User: What is the target?

Advisor: YjhB, a NUDIX-family ADP-ribose pyrophosphatase from Hyphomicrobiales, or possibly one domain of it.

User: The binder is an 89-residue minibinder.

Target sequence: MPRLWKAMMQTAMQMFDPGPAKGPRDQIAALPVRLREDGELEVLLVTSRETRRWIIPKGWPMNGLDDHDAAGVEAREEAGVKGKLLAAPVGRYAYWQRGRLETRFLQVDVFLLRVEKVLKTWKEKDQRERRWFRIVDAADHVQEADLGQVFLRLPGHEPARQFLGLDGKRGKKAARQRPPVDPVPREG

Starting binder: MKLFEYYHIRTARALRRAEAAKELEEFKKNYEEARKYAELYFEELLKLRKEGKLSDEEYFDFFGNSARNFLGFKPPSKRFKEDLEEVEQ

Where is the site?

Advisor: It spans the target's N-terminal helix, strands around Arg53 and Trp96, and the helices and loop from Val136 to Leu152. All structures and outcomes here come from computation, not experiment. Each design is compared with the parent sequence, the best so far.

User: Binder Arg16 forms a salt bridge with target Asp140 and touches Leu152. Is R16S harmful or helpful?

Advisor: Very harmful, apparently: no reliable complex is predicted. Serine is probably too short, and lacks the charge, to pair with the aspartate.

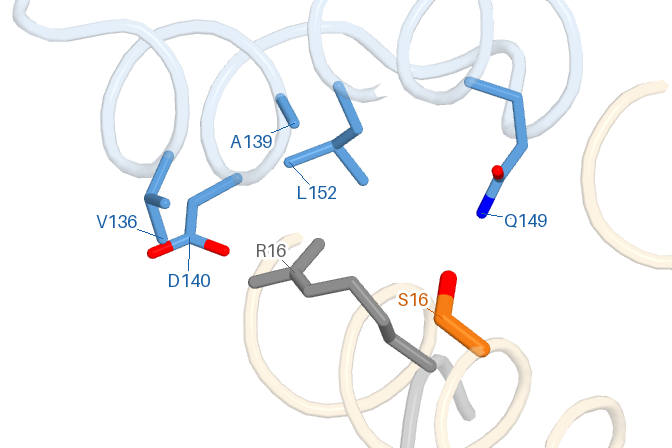
R16S near target Asp140 and Leu152, with the old side chain gray, the new orange and target residues blue. These views use one predicted model apiece and draw its polar contacts as dashes; the text follows the consensus of the predictions, so the two can differ.

User: Binder Ala12 rests against target Asp140, while binder Phe27 has no steady contact. What's the verdict on A12D with F27W?

Advisor: Unfavorable: much weaker predicted binding, with no dependable placement. Two neighboring aspartates could repel, but neither edit is tested alone.

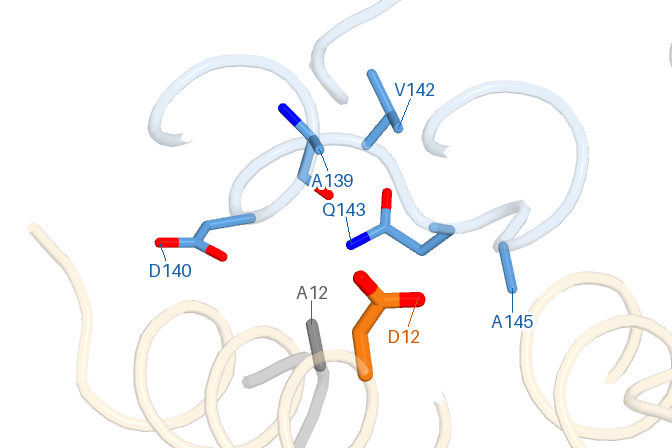
A12D near target Ala139 and Asp140.

User: Is R16F, replacing the arginine paired with target Asp140, a stronger binder?

Advisor: No, it's predicted to be far weaker, and its position is uncertain. A ring that might suit target Leu152 seemingly cannot substitute for the charge.

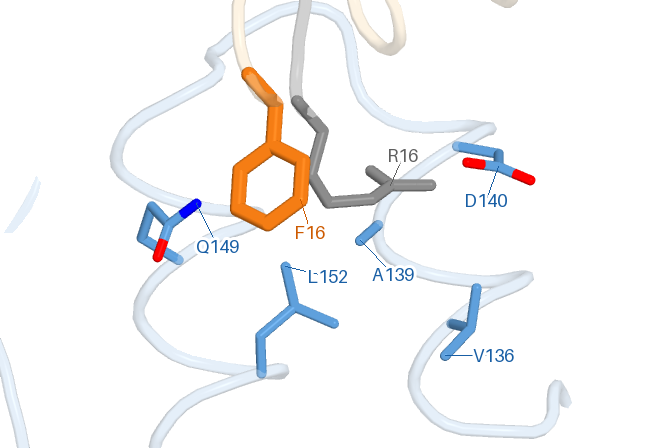
R16F near target Asp140 and Leu152.

User: Binder Ile9 touches target Asp140 and His141; binder Leu84 has no consistent partner. Should I9M with L84V be considered a gain-of-binding variant?

Advisor: No, it loses heavily in the prediction and finds no clear fit. Flexible methionine may pack less well than branched isoleucine, though L84V could be responsible.

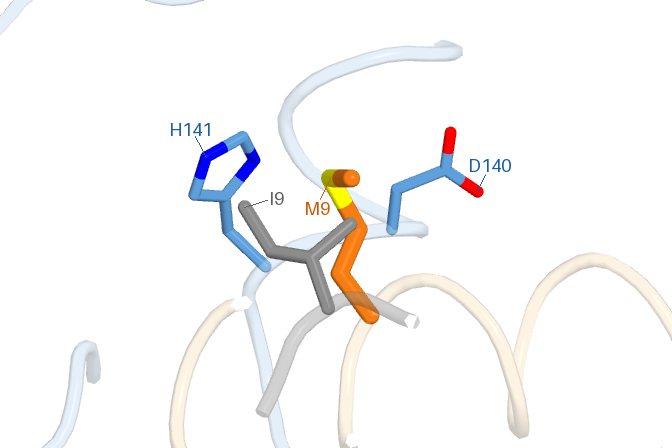
I9M beside target Asp140 and His141.

User: Binder Tyr31 makes no steady target contact. Is Y31M harmful or helpful?

Advisor: Very harmful, apparently, leaving no trustworthy modelled complex. The contacts don't explain it; perhaps the ring supports the binder's fold.

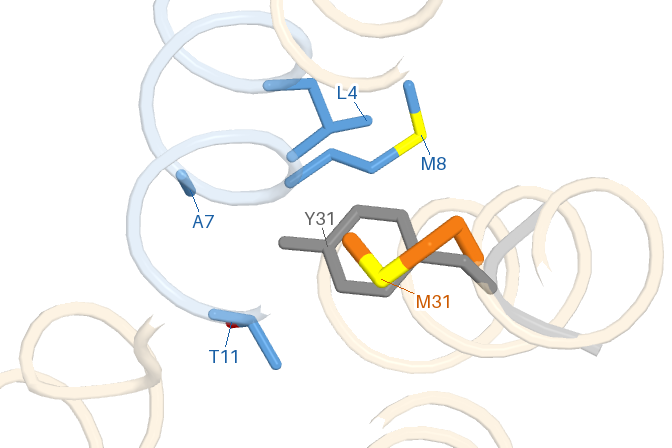
Y31M with target Leu4, Met8 and Thr11.

User: Binder His8 hydrogen-bonds to the backbone of target Asp140 and Val142. Binder Phe62 lies against target Arg53 and Gln143. What's the verdict on H8G with F62S?

Advisor: Unfavorable: far weaker predicted binding, with no settled arrangement. Both edits remove contacting rings, and glycine may loosen the helix, so the cause could be either.

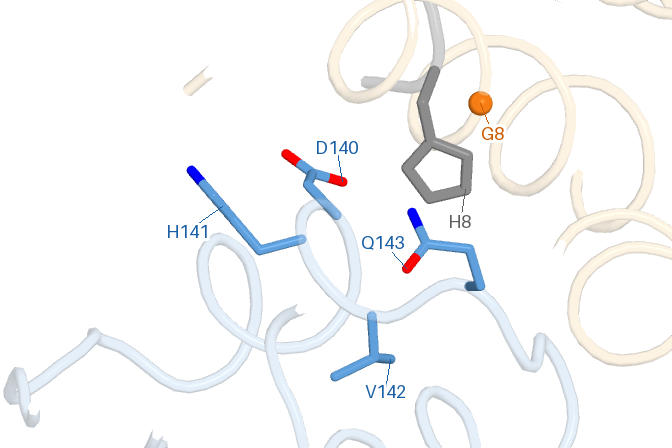
H8G near target Asp140, Val142 and Gln143.

User: R16Y replaces target Asp140's salt-bridge partner, and Y31M a residue without steady contact. Is that variant a stronger binder?

Advisor: No, it's expected to be far weaker, without a reliable docking position. Tyrosine also lacks the charge, but Y31M does comparable damage alone.

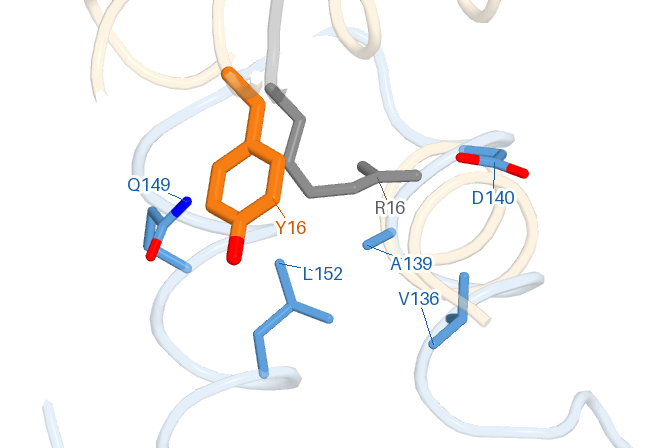
R16Y near target Asp140 and Leu152.

User: Neither binder Phe27 nor Glu88 consistently touches the target. Should F27I with E88K count as a gain-of-binding variant?

Advisor: No, it loses predicted binding sharply, and no convincing complex emerges. The contacts offer no reason. Both designs altering Phe27 fare badly, but each has a second edit.

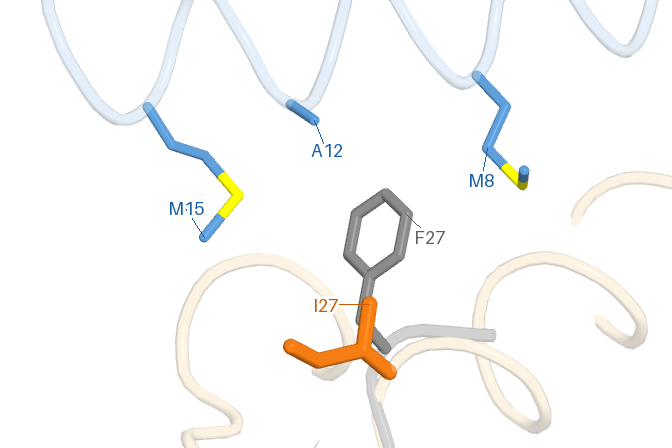
F27I with target Met8, Ala12 and Met15.

User: Binder Asn65 hydrogen-bonds to target Trp96's backbone, amid Arg53, Tyr95 and Glu144. Is N65H harmful or helpful?

Advisor: Very harmful, apparently: the prediction cannot place the binder confidently. A histidine ring may be too bulky to keep that bond in such close quarters.

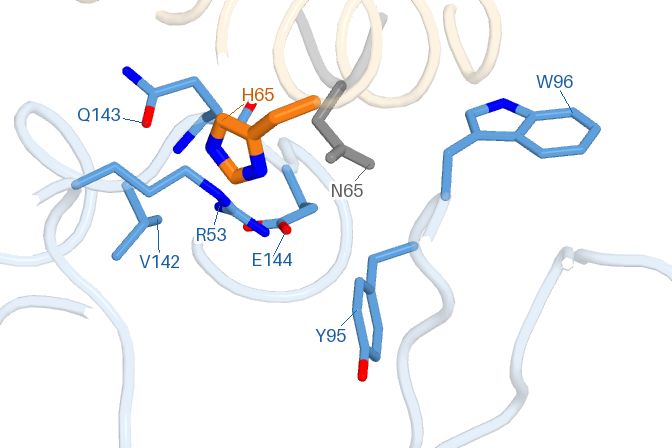
N65H among target Arg53, Tyr95, Trp96 and Glu144.

User: Binder Lys74 sits in a loop without steady target contact. What's the verdict on K74H?

Advisor: Unfavorable: much weaker predicted binding. Histidine finds no partner either, while binder His8 loses its bond to target Asp140 and binder Arg16 leaves target Leu152. The effect seems indirect.

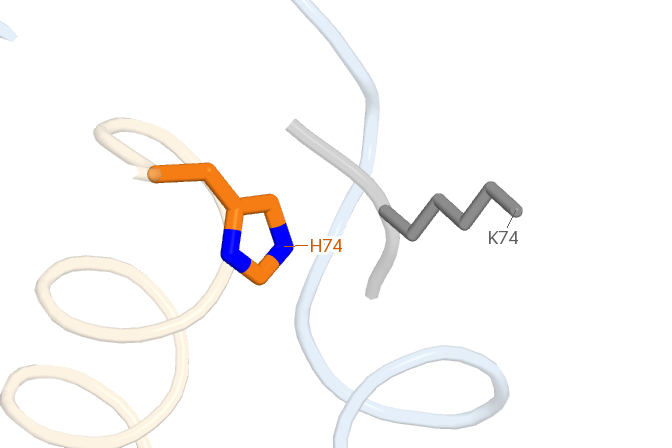
K74H, with no target residue close enough to draw.

User: Binder Glu57 touches target Thr51, close to the like-charged Glu50. Is E57D a stronger binder?

Advisor: No, it's predicted to be weaker. Aspartate forms a salt bridge with target Arg98, but the binder shifts, and its His8 trades a bond to target Asp140 for one to Gln143. The shift may cost more than the new pair offers.

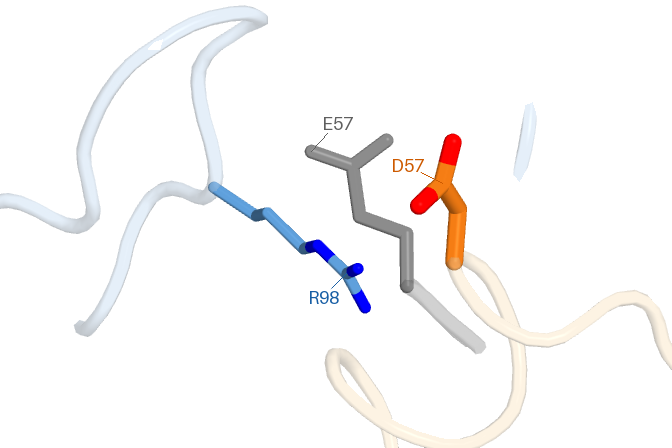
E57D beside target Arg98.

User: Binder Arg35 has no regular partner, and binder Glu58 touches target Thr51. Should R35K with E58K count as gaining binding?

Advisor: No, it loses greatly in the prediction, with no credible fit. Lysine might be repelled by target Arg52 or Arg53, but the edits aren't separated.

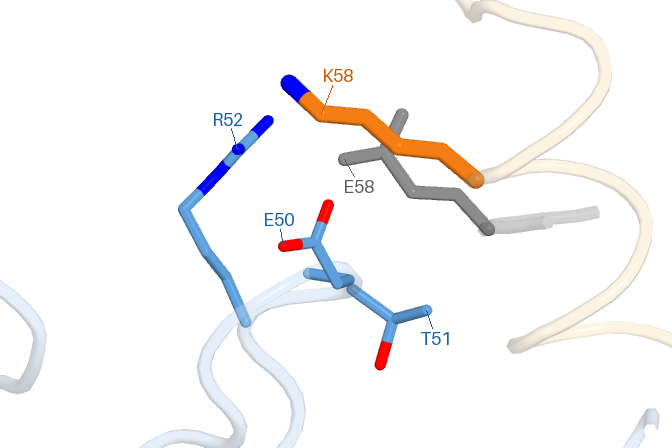
E58K near target Glu50, Thr51 and Arg52.

User: Binder Tyr41 only grazes target Gln143. Is Y41F harmful or helpful?

Advisor: Very harmful, the prediction suggests. Phenylalanine makes no steady contact, and binder His8 and Asn69 lose bonds to the backbone of target Asp140 and Ala145, respectively. The hydroxyl may help align this region.

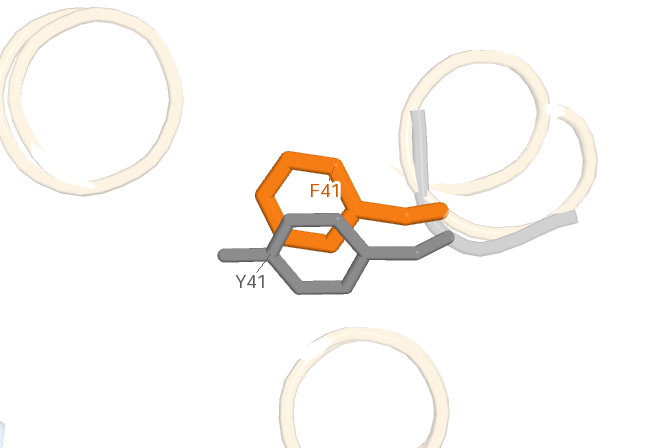
Y41F, with no target residue within drawing range.

User: Binder Gly72, in the third helix, has no steady contact. What's the verdict on G72L?

Advisor: Favorable: stronger predicted binding, so this becomes the parent sequence. Leucine reaches target Gly19, and binder Phe62 and Phe63 gain contacts with target Thr51 and Thr11, respectively, though binder Asp61 releases Thr51. Leucine probably adds nonpolar packing and steadies the helix.

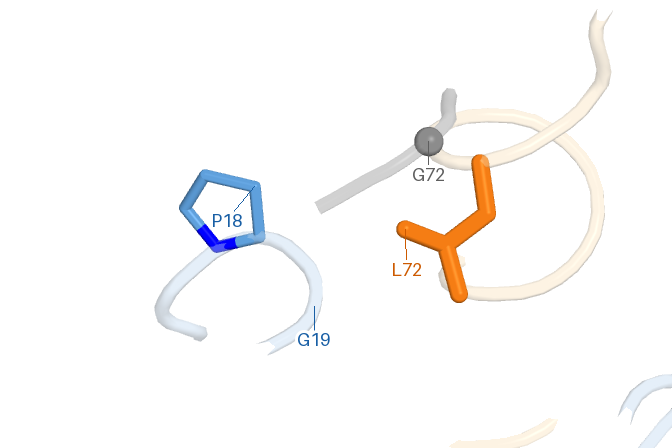
G72L beside target Pro18 and Gly19.

User: In this parent sequence, Glu43 brushes target Leu4 and Glu88 brushes target Trp5. Is E43K with E88M a stronger binder?

Advisor: No, it's predicted to bind about as well, and the parent sequence stays. Lysine lies against target Met1 and Leu4, while methionine finds no steady partner. These marginal contacts may matter little.

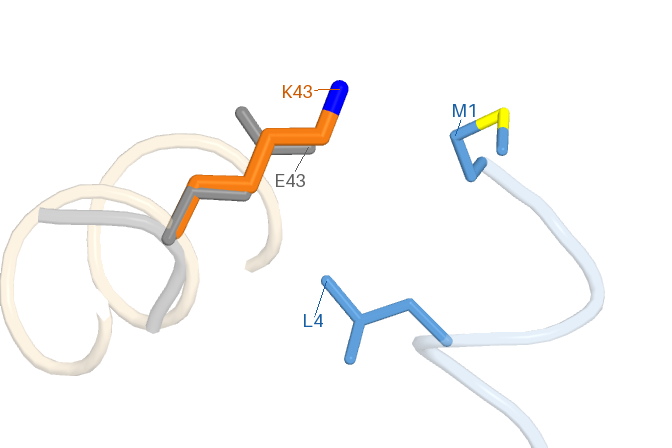
E43K beside target Met1 and Leu4.

User: Binder Ala67 lightly touches target Met9 and Ala12. Should A67P be considered a gain-of-binding variant?

Advisor: No, it loses much of its predicted binding. Proline meets target Ala145 instead, and the binder loses packing with target Trp5 and Phe16 and a bond to Ala94. Lacking a backbone amide hydrogen, proline probably distorts the third helix.

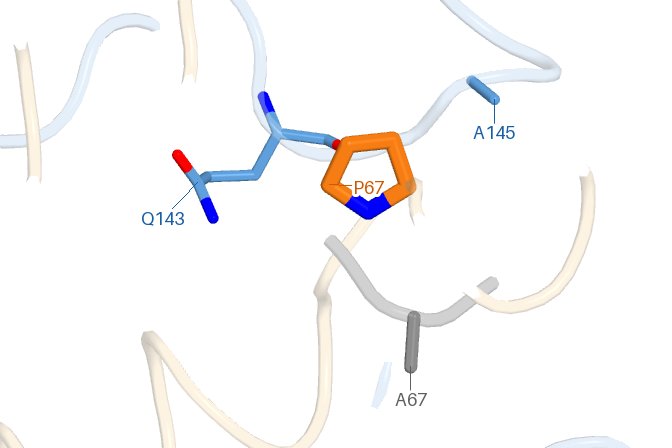
A67P near target Gln143 and Ala145.

User: Binder Glu39 rests on target Trp5, and binder Asn69 hydrogen-bonds to the backbone of target Gln143 and Ala145. Is E39K with N69V harmful or helpful?

Advisor: Very harmful, by prediction. Lysine touches target Met1 instead of Trp5. Valine still meets target Ala145, but its side chain cannot hydrogen-bond. That is a plausible cause, though E39K may contribute.

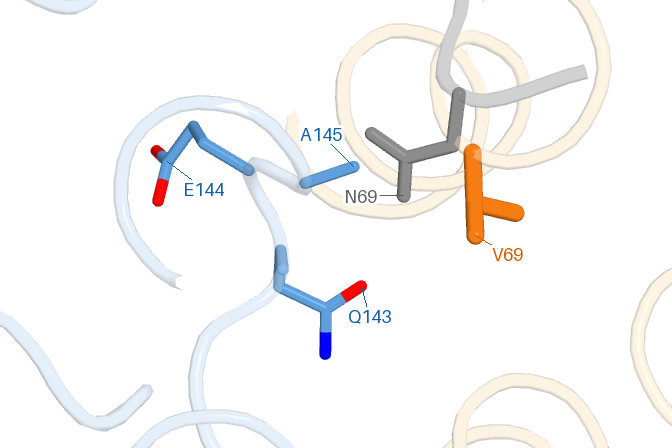
N69V beside target Gln143, Glu144 and Ala145.

User: Binder Ile9 now touches target Asp140, His141 and Pro183; binder Val87 has no steady contact. What's the verdict on I9V with V87I?

Advisor: Favorable: stronger predicted binding, and both edits join the parent sequence. Valine touches only target His141, and isoleucine has no regular partner. Binder His8 and Arg13 gain packing with target Val142 and Asp140, respectively, while binder Asp61 swaps its salt bridge to target Arg53 for a bond to Arg98's backbone. Smaller valine may let the helix settle, but V87I could share the credit.

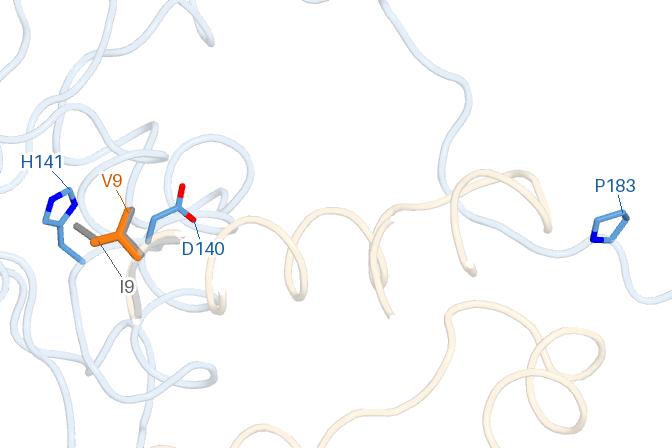
I9V with target Asp140, His141 and Pro183.

User: Which design is best overall?

Advisor: The one carrying I9V, G72L and V87I, predicted to bind far better than the start.

Its sequence: MKLFEYYHVRTARALRRAEAAKELEEFKKNYEEARKYAELYFEELLKLRKEGKLSDEEYFDFFGNSARNFLLFKPPSKRFKEDLEEIEQ

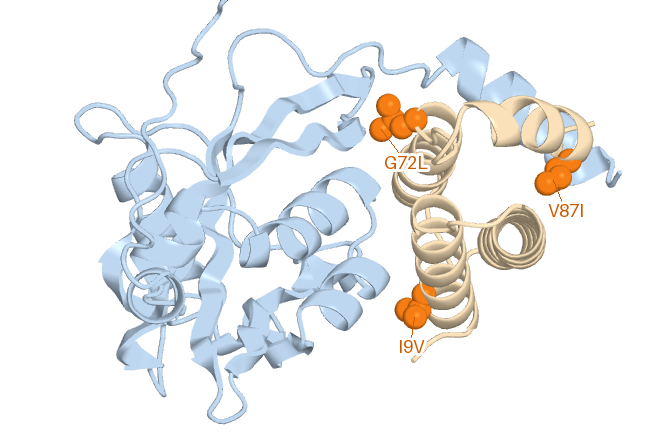
The whole final complex, target pale blue and binder pale orange, with changed side chains as orange spheres.

User: What does this target want from a binder?

Advisor: The predictions favor positive charge facing target Asp140, supplied by binder Arg13 and Arg16, with compact Val9 and Ala12 nearby. Binder Arg68 similarly pairs with target Asp146.

They also favor polar side chains that reach the target's backbone: binder His8 to Val142, Asn65 to Trp96, and Asn69 to Gln143 and Ala145. Binder Tyr41 adds a hydrogen bond to target Gln143.

Nonpolar groups cover the target's N-terminal region: binder Phe42, Phe63, Phe70 and Leu71 lie along its helix, and Leu72 meets target Pro18. Of these, only Leu72 is tested by an edit.

On the binder, the predictions argue against an uncharged residue at 16, histidine at 65, proline at 67 and shortening Glu57. They also favor keeping Tyr31, Tyr41 and Lys74, which appear to matter despite little or no target contact at the start.